A nanobody against a DUF6841 domain-containing protein

A tryptophan on a helix was the most distinctive residue of the binding site on this target, a DUF6841 domain-containing protein. The site also held hydrophobic helical residues and loops bearing polar and charged side chains. All structures and effects described here came from computation, and none was measured in the laboratory.

Target sequence: MIDDSNNILNTFNQYAKTFESLNPLSVLSFYHYPAILISPDKVVTVKNWIEGFVVFTAVMAELKFRGYAYSEAESLSVDQLSDRLATVKGIVIRFKENRQKLERFGLAYTMRRENDGWKIVVGALYELETSA

Starting nanobody: EVQLVESGGGLVKPGGSLRLSCAASGFTVSKLDMAWFRQAPGKEREFVSAIFKDGEILYARSVKGRFTISRDNAKNSLYLQMNSLRAEDTAVYYCAAYAEPDEDTPLPPGVYWGQGTLVTVSS

Predicted complex (target, then binder):
């Protein structure tokens, strides 16, 4: 297996940075279609880039209303499973412009190697266990 | 150079019809997924209809049964026939094309947009 972990991590970081612009059109090419988006509340299939646009328009509108400005990863790791399949796991905090925390969550993304690079096939976000 | 030029917008009364056209250059319309979006003042841009390169067609729930998307490969154009127009259909309508990276088609990946055509539905 050829180790591609740096490219996988760089691709994920480019996606994360692009997401901060809250432009749903800018993130569509990071995904494989079909894709699966998983959150604590629901599982959404995204069959094509049109469905992706609709989903990210809604997600980003909510974040904009809540005052979202940027994200920081507390941890981020890549586990490459084959030449064509990898997972990216981490803990992320979303912030307002004034550095107030909006939420802290885990992520587990499955990425697949396509002809033009690594693409997200499953994007899963999950709630973290509270210490209280 | 990819260009998308919309036309056919205008003022129409409720219940009326319009046909929007999108002339494409720099690519063949059958080789990319093509779509119509719209944006009303003060609102986010929203999906209207798409025709995929494999021929599958989608409509937003709000326009299904009233709007018809089509393409004409000979004229390299995309169309939207809008019937039974309502006041809530008032918006700037945008033509869009989606490009994936391809060994044989070196277009930058992403969505390409026209400048839009205004449709006003008012009595």
């Amino acid at each position: 297996m050829i180790d591609d972990s740096n490219n996988i991590l760089n691709t994920f970081n480019q996606y994360a940075k692009t997401f901060e612009s809250l432009n749903p059109l800018s993130v569509l090419s990071f995904y494989h279609y079909p894709a699966i988006l998983i959150s604590p509340d629901k599982v959404v299939t995204v069959k094509n880039w049109i469905e992706g646009f609709v989903v990210f328009t809604a997600v980003m509108a909510e974040l904009k209303f809540r005052g979202y400005a940027y994200s920081e990863a507390e941890s981020l790791s890549v586990d490459q499973l084959s030449d064509r399949l990898a997972t990216v796991k981490g803990i992320v905090i979303r912030f307002k412009e004034n550095r107030q925390k909006l939420e802290r969550f885990g992520l587990a993304y499955t990425m697949r190697r396509e002809n033009d690079g690594w693409k997200i096939v499953v994007g899963a976000l999950y709630e973290l266990e509270t210490s209280a | 150079e990819v260009q998308l030029v919309e036309s056919g917008g205008g003022l129409v009364k409720p219940g009326g019809s319009l046909r929007l056209s999108c002339a494409a250059s720099g690519f063949t319309v059958s080789k990319l997924d093509m779509a119509w979006f719209r944006q009303a003042p003060g609102k986010e841009r929203e999906f209207v209809s798409a025709i995929f390169k494999d021929g599958e067609i989608l409509y937003a729930r709000s326009v299904k049964g009233r709007f018809t998307i089509s393409r004409d490969n000979a004229k390299n154009s995309l169309y939207l026939q809008m019937n039974s127009l309502r006041a809530e259909d008032t918006a700037v309508y945008y033509c869009a094309a989606y490009a994936e990276p391809d060994e044989d088609t070196p277009l930058p990946p992403g969505v390409y947009w026209g400048q839009g055509t205004l449709v006003t539905v008012s009595s």

Numbering runs sequentially along each chain, without an antibody scheme. At the start, target Trp49 was surrounded by binder Asp33, Ala35, Phe37, Tyr98 and Val111, while the framework and CDR2 covered target Ile50 and Phe53. Each variant was made from and compared with the template, the best design up to that point.

Pro101Ser, in CDR3, was predicted to be advantageous. Proline had rested against Asp116 in a target loop, whereas serine formed a hydrogen bond with it. Proline has no donor to offer a carboxylate, so a hydroxyl probably suited this acidic loop better. The variant became the template.

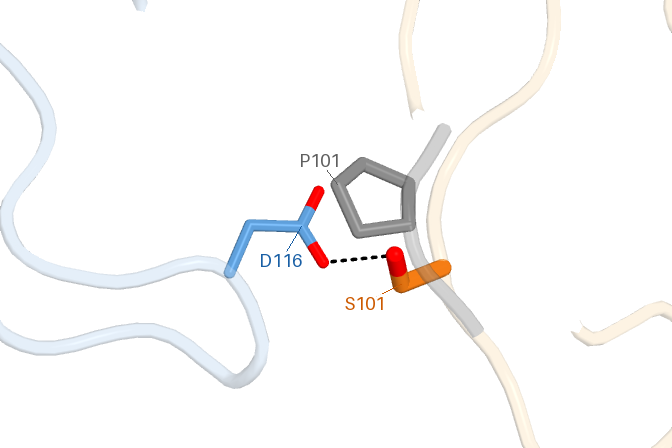
Pro101Ser is shown beside target Asp116, with the old side chain gray, the new one orange and the target blue. Each close-up shows one of several predicted models, with close polar atoms joined by dashes; a bond that most other predictions lack is treated as absent in the text.

With Leu58Tyr+Val111Ile, in CDR2 and CDR3 respectively, computed binding went up. Leucine had only grazed target Asn48, but tyrosine lay against Asn48, Ile50 and Glu51 and hydrogen-bonded to both polar residues. Its ring and hydroxyl plausibly matched this mixed surface. Isoleucine, one carbon larger than valine, kept the contact with target Trp49 and also reached Leu25. Neither replacement was tested alone, so the credit could not be divided. Both were carried forward.

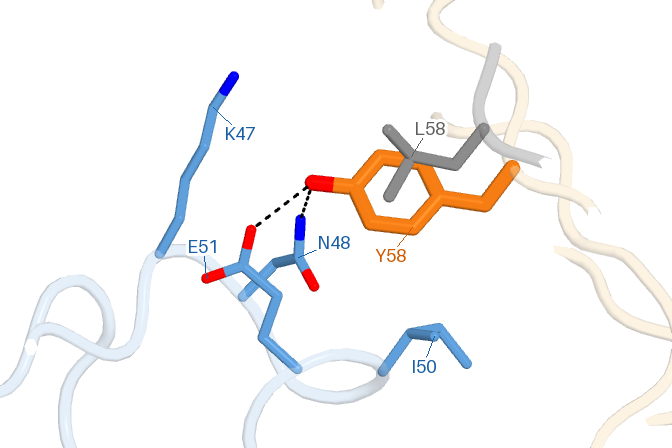
Leu58Tyr is shown with target Lys47, Asn48, Ile50 and Glu51.

Ile111Met was predicted to be very harmful, and isoleucine stayed. Methionine still touched target Trp49 but lost Leu25, and binder Tyr58 lost its hydrogen bond to target Glu51. Both side chains are hydrophobic, so shape was the likelier cause: a flexible, unbranched chain may have filled this space less well than a compact, branched one.

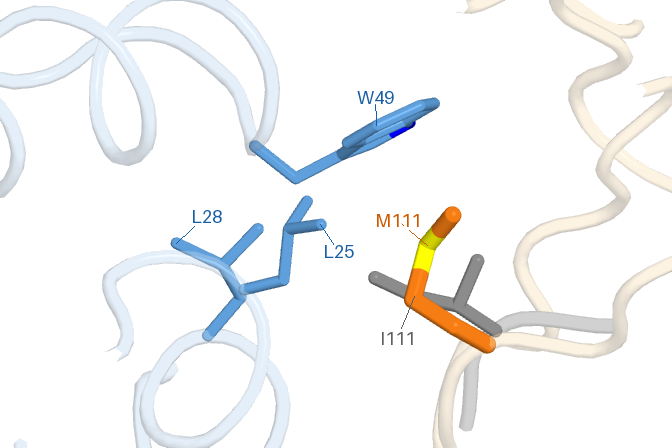
Ile111Met is shown among target Leu25, Leu28 and Trp49.

Computed binding went down with Tyr98Lys, in CDR3, which was not kept. Lysine touched target Trp49 as tyrosine had, while binder Tyr58 fitted less closely against target Asn48. A slender, charged chain was perhaps a poor substitute for a broad ring beside the indole.

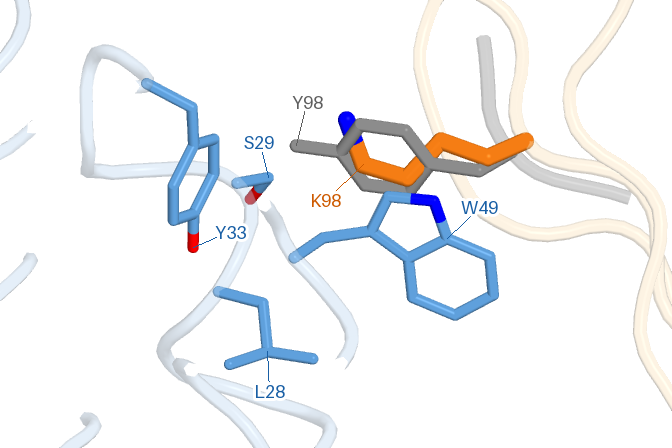
Tyr98Lys appears with target Leu28, Ser29, Tyr33 and Trp49.

Glu100Ser, also in CDR3, was predicted to be helpful and joined the template. Glutamate had only brushed target Tyr33 and Asp116, and serine made no lasting contact, but binder Tyr98 now reached target Tyr33. The benefit therefore seemed indirect. Removing a negative charge near Asp116 may have eased repulsion, or the smaller residue may have let the loop settle differently.

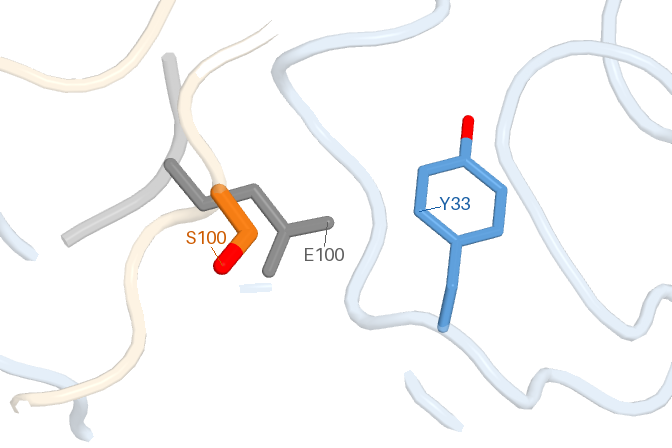
Glu100Ser is drawn near target Tyr33.

Tyr98Lys was tried again on this new template, and computed binding went down sharply. Lysine retained target Trp49 but gave up Tyr33, and new contacts between binder Ser101 and target Asp116 did not compensate. The penalty was probably larger this time because the tyrosine now had a second aromatic partner to lose. Tyr98 was retained.

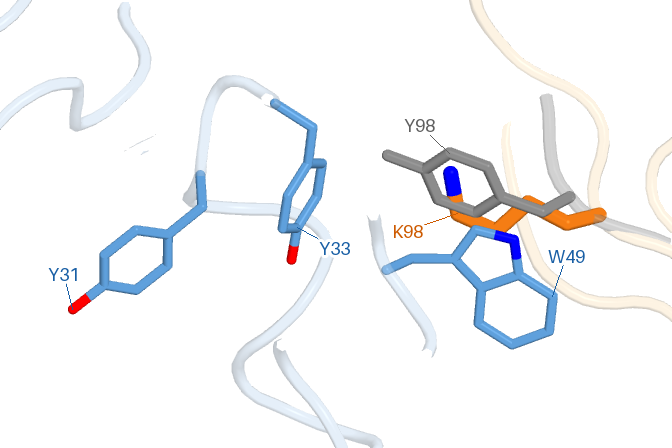
Tyr98Lys is shown with target Tyr31, Tyr33 and Trp49.

Ala35Ser, in CDR1, was predicted to be damaging and was dropped. Both residues touched target Trp49, although binder Tyr58 again loosened against target Asn48. The contacts explained little, but a hydroxyl may have been costly to bury beside the indole without a hydrogen-bond partner.

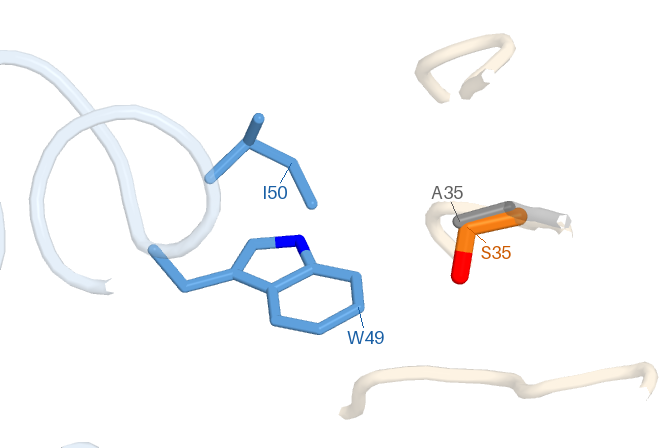
Ala35Ser appears beside target Trp49 and Ile50.

For Phe52Tyr, in CDR2, the prediction was severe harm, so the template stood. Phenylalanine had lain against target Asn48 and Ile50, and the variant could not be placed reliably on the target. There may have been no room for the added hydroxyl, though no dependable structure showed this.

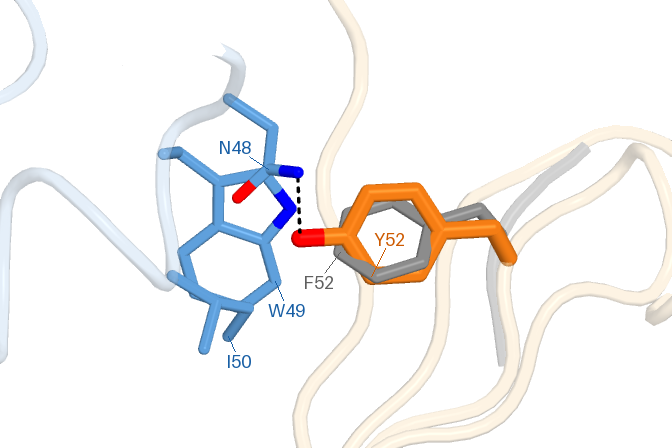
Phe52Tyr is drawn with target Asn48, Trp49 and Ile50.

The CDR3 pair Tyr98Leu+Ser101Gln sent computed binding far down and was discarded. In the template, Tyr98 touched target Tyr33 and Trp49, and Ser101 by now hydrogen-bonded to target Glu114. The modelled position of the variant was uncertain, so the loss could have come from the missing ring, the longer polar chain or both.

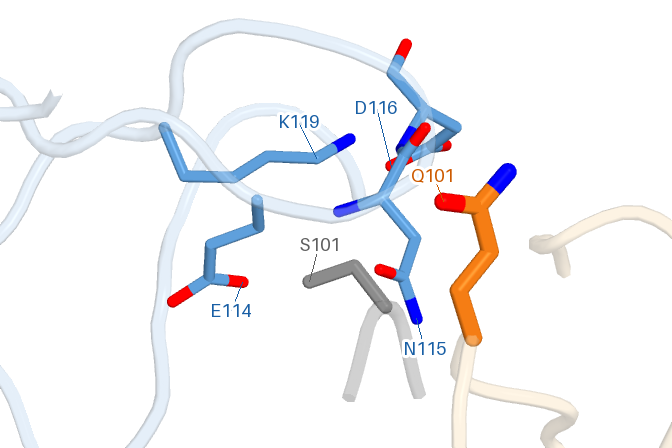
Ser101Gln is shown near target Glu114, Asn115, Asp116 and Lys119, with the variant laid onto the template's pose.

Asp33Ile, in CDR1, was predicted to be highly damaging and was not adopted. The binder's aspartate had both touched target Trp49 and hydrogen-bonded to it, presumably through the indole NH. No trustworthy complex emerged with isoleucine, whose side chain cannot accept such a bond.

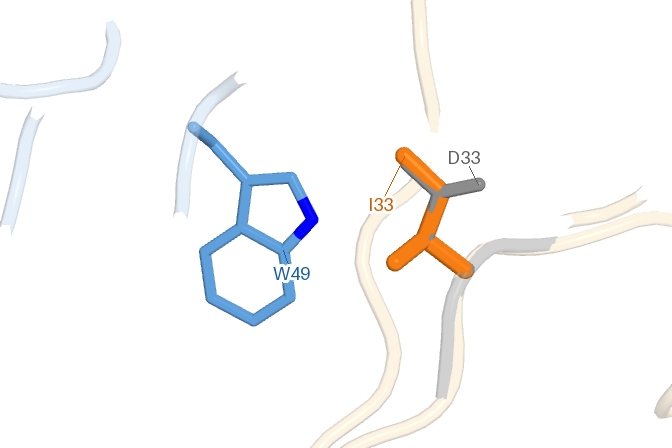
Asp33Ile is overlaid on the template's pose beside target Trp49.

Computed binding went down steeply with Ala96Lys+Ile111Thr, both in CDR3, and neither was kept. Ala96 had been at the edge of contact with target Trp49, while Ile111 in this template lay against target Leu28 and Trp49. The new contacts could not be established. Either a long, charged chain or a polar stand-in for isoleucine might have disturbed this hydrophobic patch.

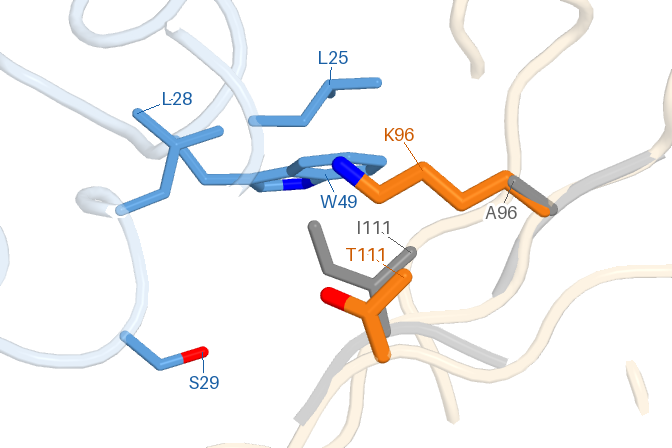
Ala96Lys+Ile111Thr is laid onto the template's pose with target Leu25, Leu28, Ser29 and Trp49.

Asp33Glu was predicted to be strongly harmful, and aspartate remained. Glutamate still touched target Trp49 but no longer hydrogen-bonded to it, and binder Tyr58 lost its close fit against target Asn48, Ile50 and Glu51. Since the charge was unchanged, the result pointed to geometry: one extra methylene probably carried the carboxylate out of position.

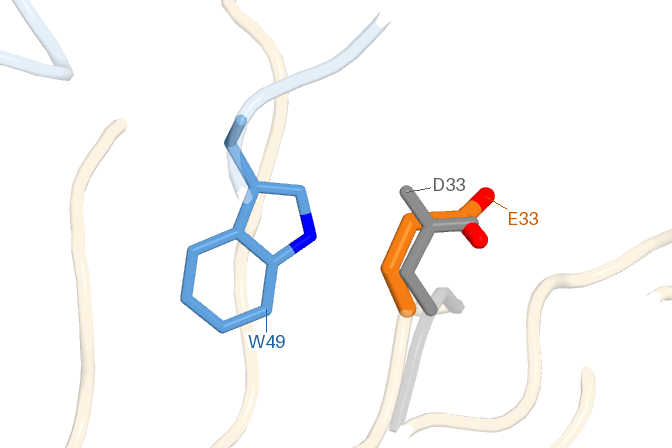
Asp33Glu is shown next to target Trp49.

Asp33Tyr+Tyr98Leu took computed binding far below that of the template and was set aside. It changed two neighbors of target Trp49 at once, exchanging the short acceptor for a bulky ring and removing the ring that also met target Tyr33. With no reliable arrangement of the complex, their effects could not be separated.

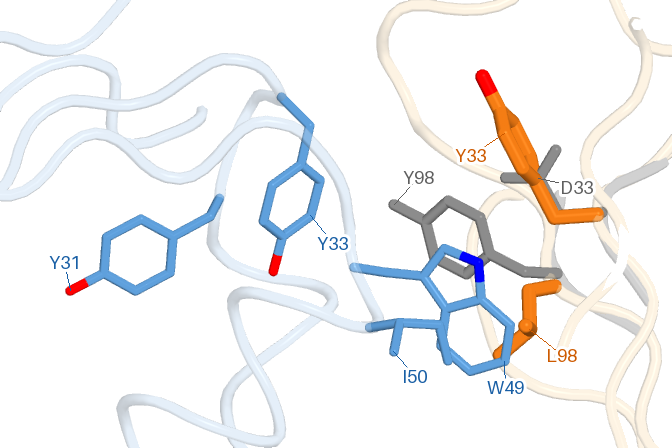
Asp33Tyr+Tyr98Leu is superimposed on the template's pose with target Tyr31, Tyr33, Trp49 and Ile50.

Asp33Val+Ile111Leu was predicted to be severely damaging, leaving the template unchanged. Valine could not supply the side-chain hydrogen bond to target Trp49, and leucine moved the branch point of the residue that had met Leu28 and Trp49. The variant's placement was doubtful. Losing aspartate may have been enough, so leucine itself could not be judged.

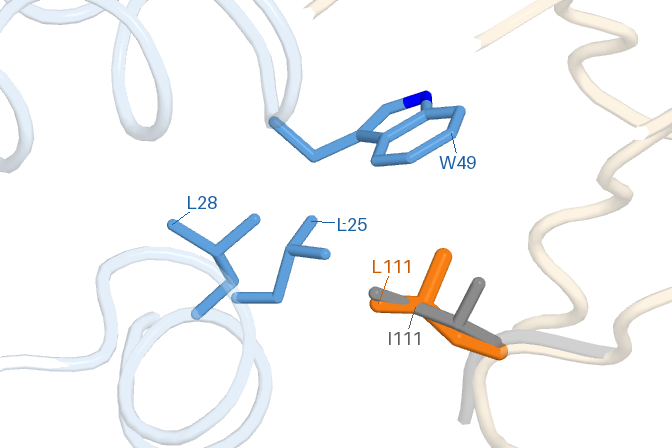
Ile111Leu appears with target Leu25, Leu28 and Trp49, with the variant laid onto the template's pose.

With Asp33Arg, computed binding went down greatly, and the replacement was rejected. A long, positive donor took the place of the short acceptor at target Trp49, and no dependable binding mode was found. Together with the other replacements here, this suggested that the position needed both the length and the chemistry of aspartate.

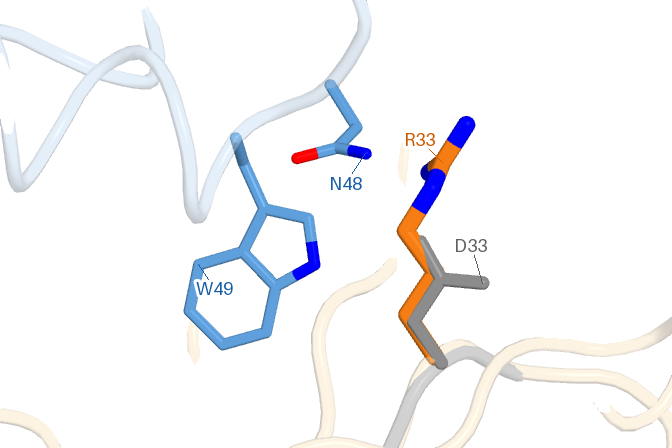
Asp33Arg is overlaid on the template's pose near target Asn48 and Trp49.

Phe52Thr+Ser101Asn was predicted to be very harmful and was not carried forward. Threonine only skimmed target Asn48, where phenylalanine had covered Asn48 and Ile50. Asparagine hydrogen-bonded to target Asp116 in place of serine's bond to Glu114, and some framework contacts with target Ile50 and Leu25 disappeared. The lost ring was a plausible cause, but the pair did not isolate it.

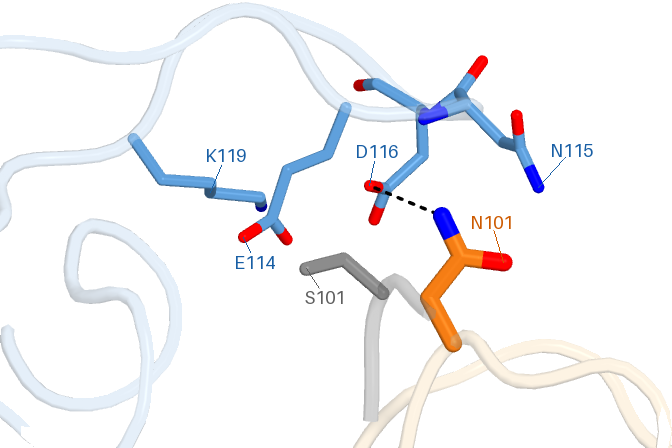
Ser101Asn is drawn with target Glu114, Asn115, Asp116 and Lys119.

Ile111Pro drove computed binding far down, and isoleucine was kept. Proline gave up target Leu28 and Trp49 and scarcely reached Leu25. Binder Tyr98 gained a hydrogen bond to the backbone of target Leu28, but binder Phe37 and Tyr58 both lost contacts. Proline probably left the hydrophobic space underfilled and may also have bent the loop.

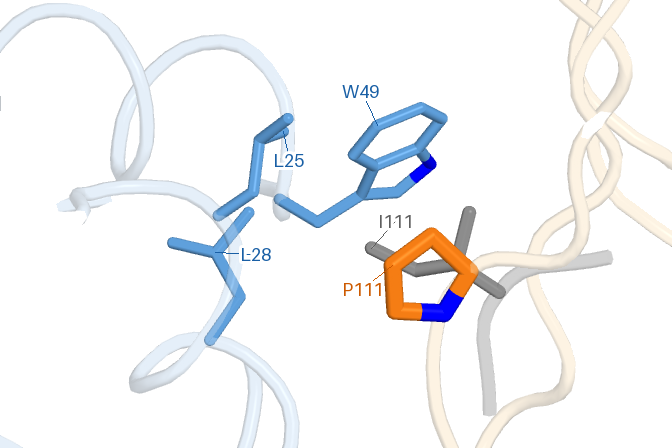
Ile111Pro is shown among target Leu25, Leu28 and Trp49.

The best design overall carried Leu58Tyr+Glu100Ser+Pro101Ser+Val111Ile. Its computed binding was far above that of the start, and its interface was predicted with confidence.

Final nanobody: EVQLVESGGGLVKPGGSLRLSCAASGFTVSKLDMAWFRQAPGKEREFVSAIFKDGEIYYARSVKGRFTISRDNAKNSLYLQMNSLRAEDTAVYYCAAYASSDEDTPLPPGIYWGQGTLVTVSS

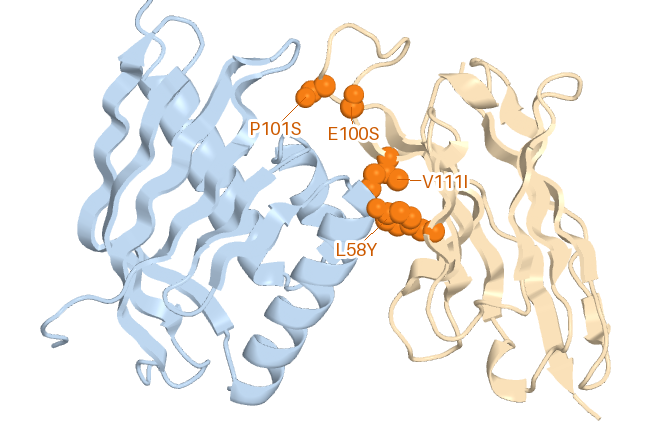
The whole final complex is shown with the target pale blue, the binder pale orange and the side chains that differ from the start as orange spheres.

The predictions favored a binder that enclosed target Trp49 with closely fitted side chains: a short hydrogen-bond acceptor at Asp33, a small nonpolar residue at Ala35, an aromatic ring at Tyr98 and a branched hydrophobe at Ile111. Binder Phe52 and Tyr58 covered target Asn48 and Ile50, with the tyrosine also hydrogen-bonding to Asn48 and Glu51. Near the target's acidic Glu114 and Asp116, small, neutral serines were preferred at binder positions 100 and 101. Framework Phe37, Phe47 and Trp113 together covered target Leu25, Ile50 and Phe53, and binder Glu44 and Glu56 formed salt bridges with target Lys64 and Lys47 respectively, although no variant tested these positions.

The predictions disfavored every replacement tried for binder Asp33, even glutamate, as well as lysine at 98, methionine or proline at 111, and an added hydroxyl at 35 or 52. Around the tryptophan, chemical similarity was a poor guide to what was tolerated, and side-chain length and shape appeared to matter as much as polarity.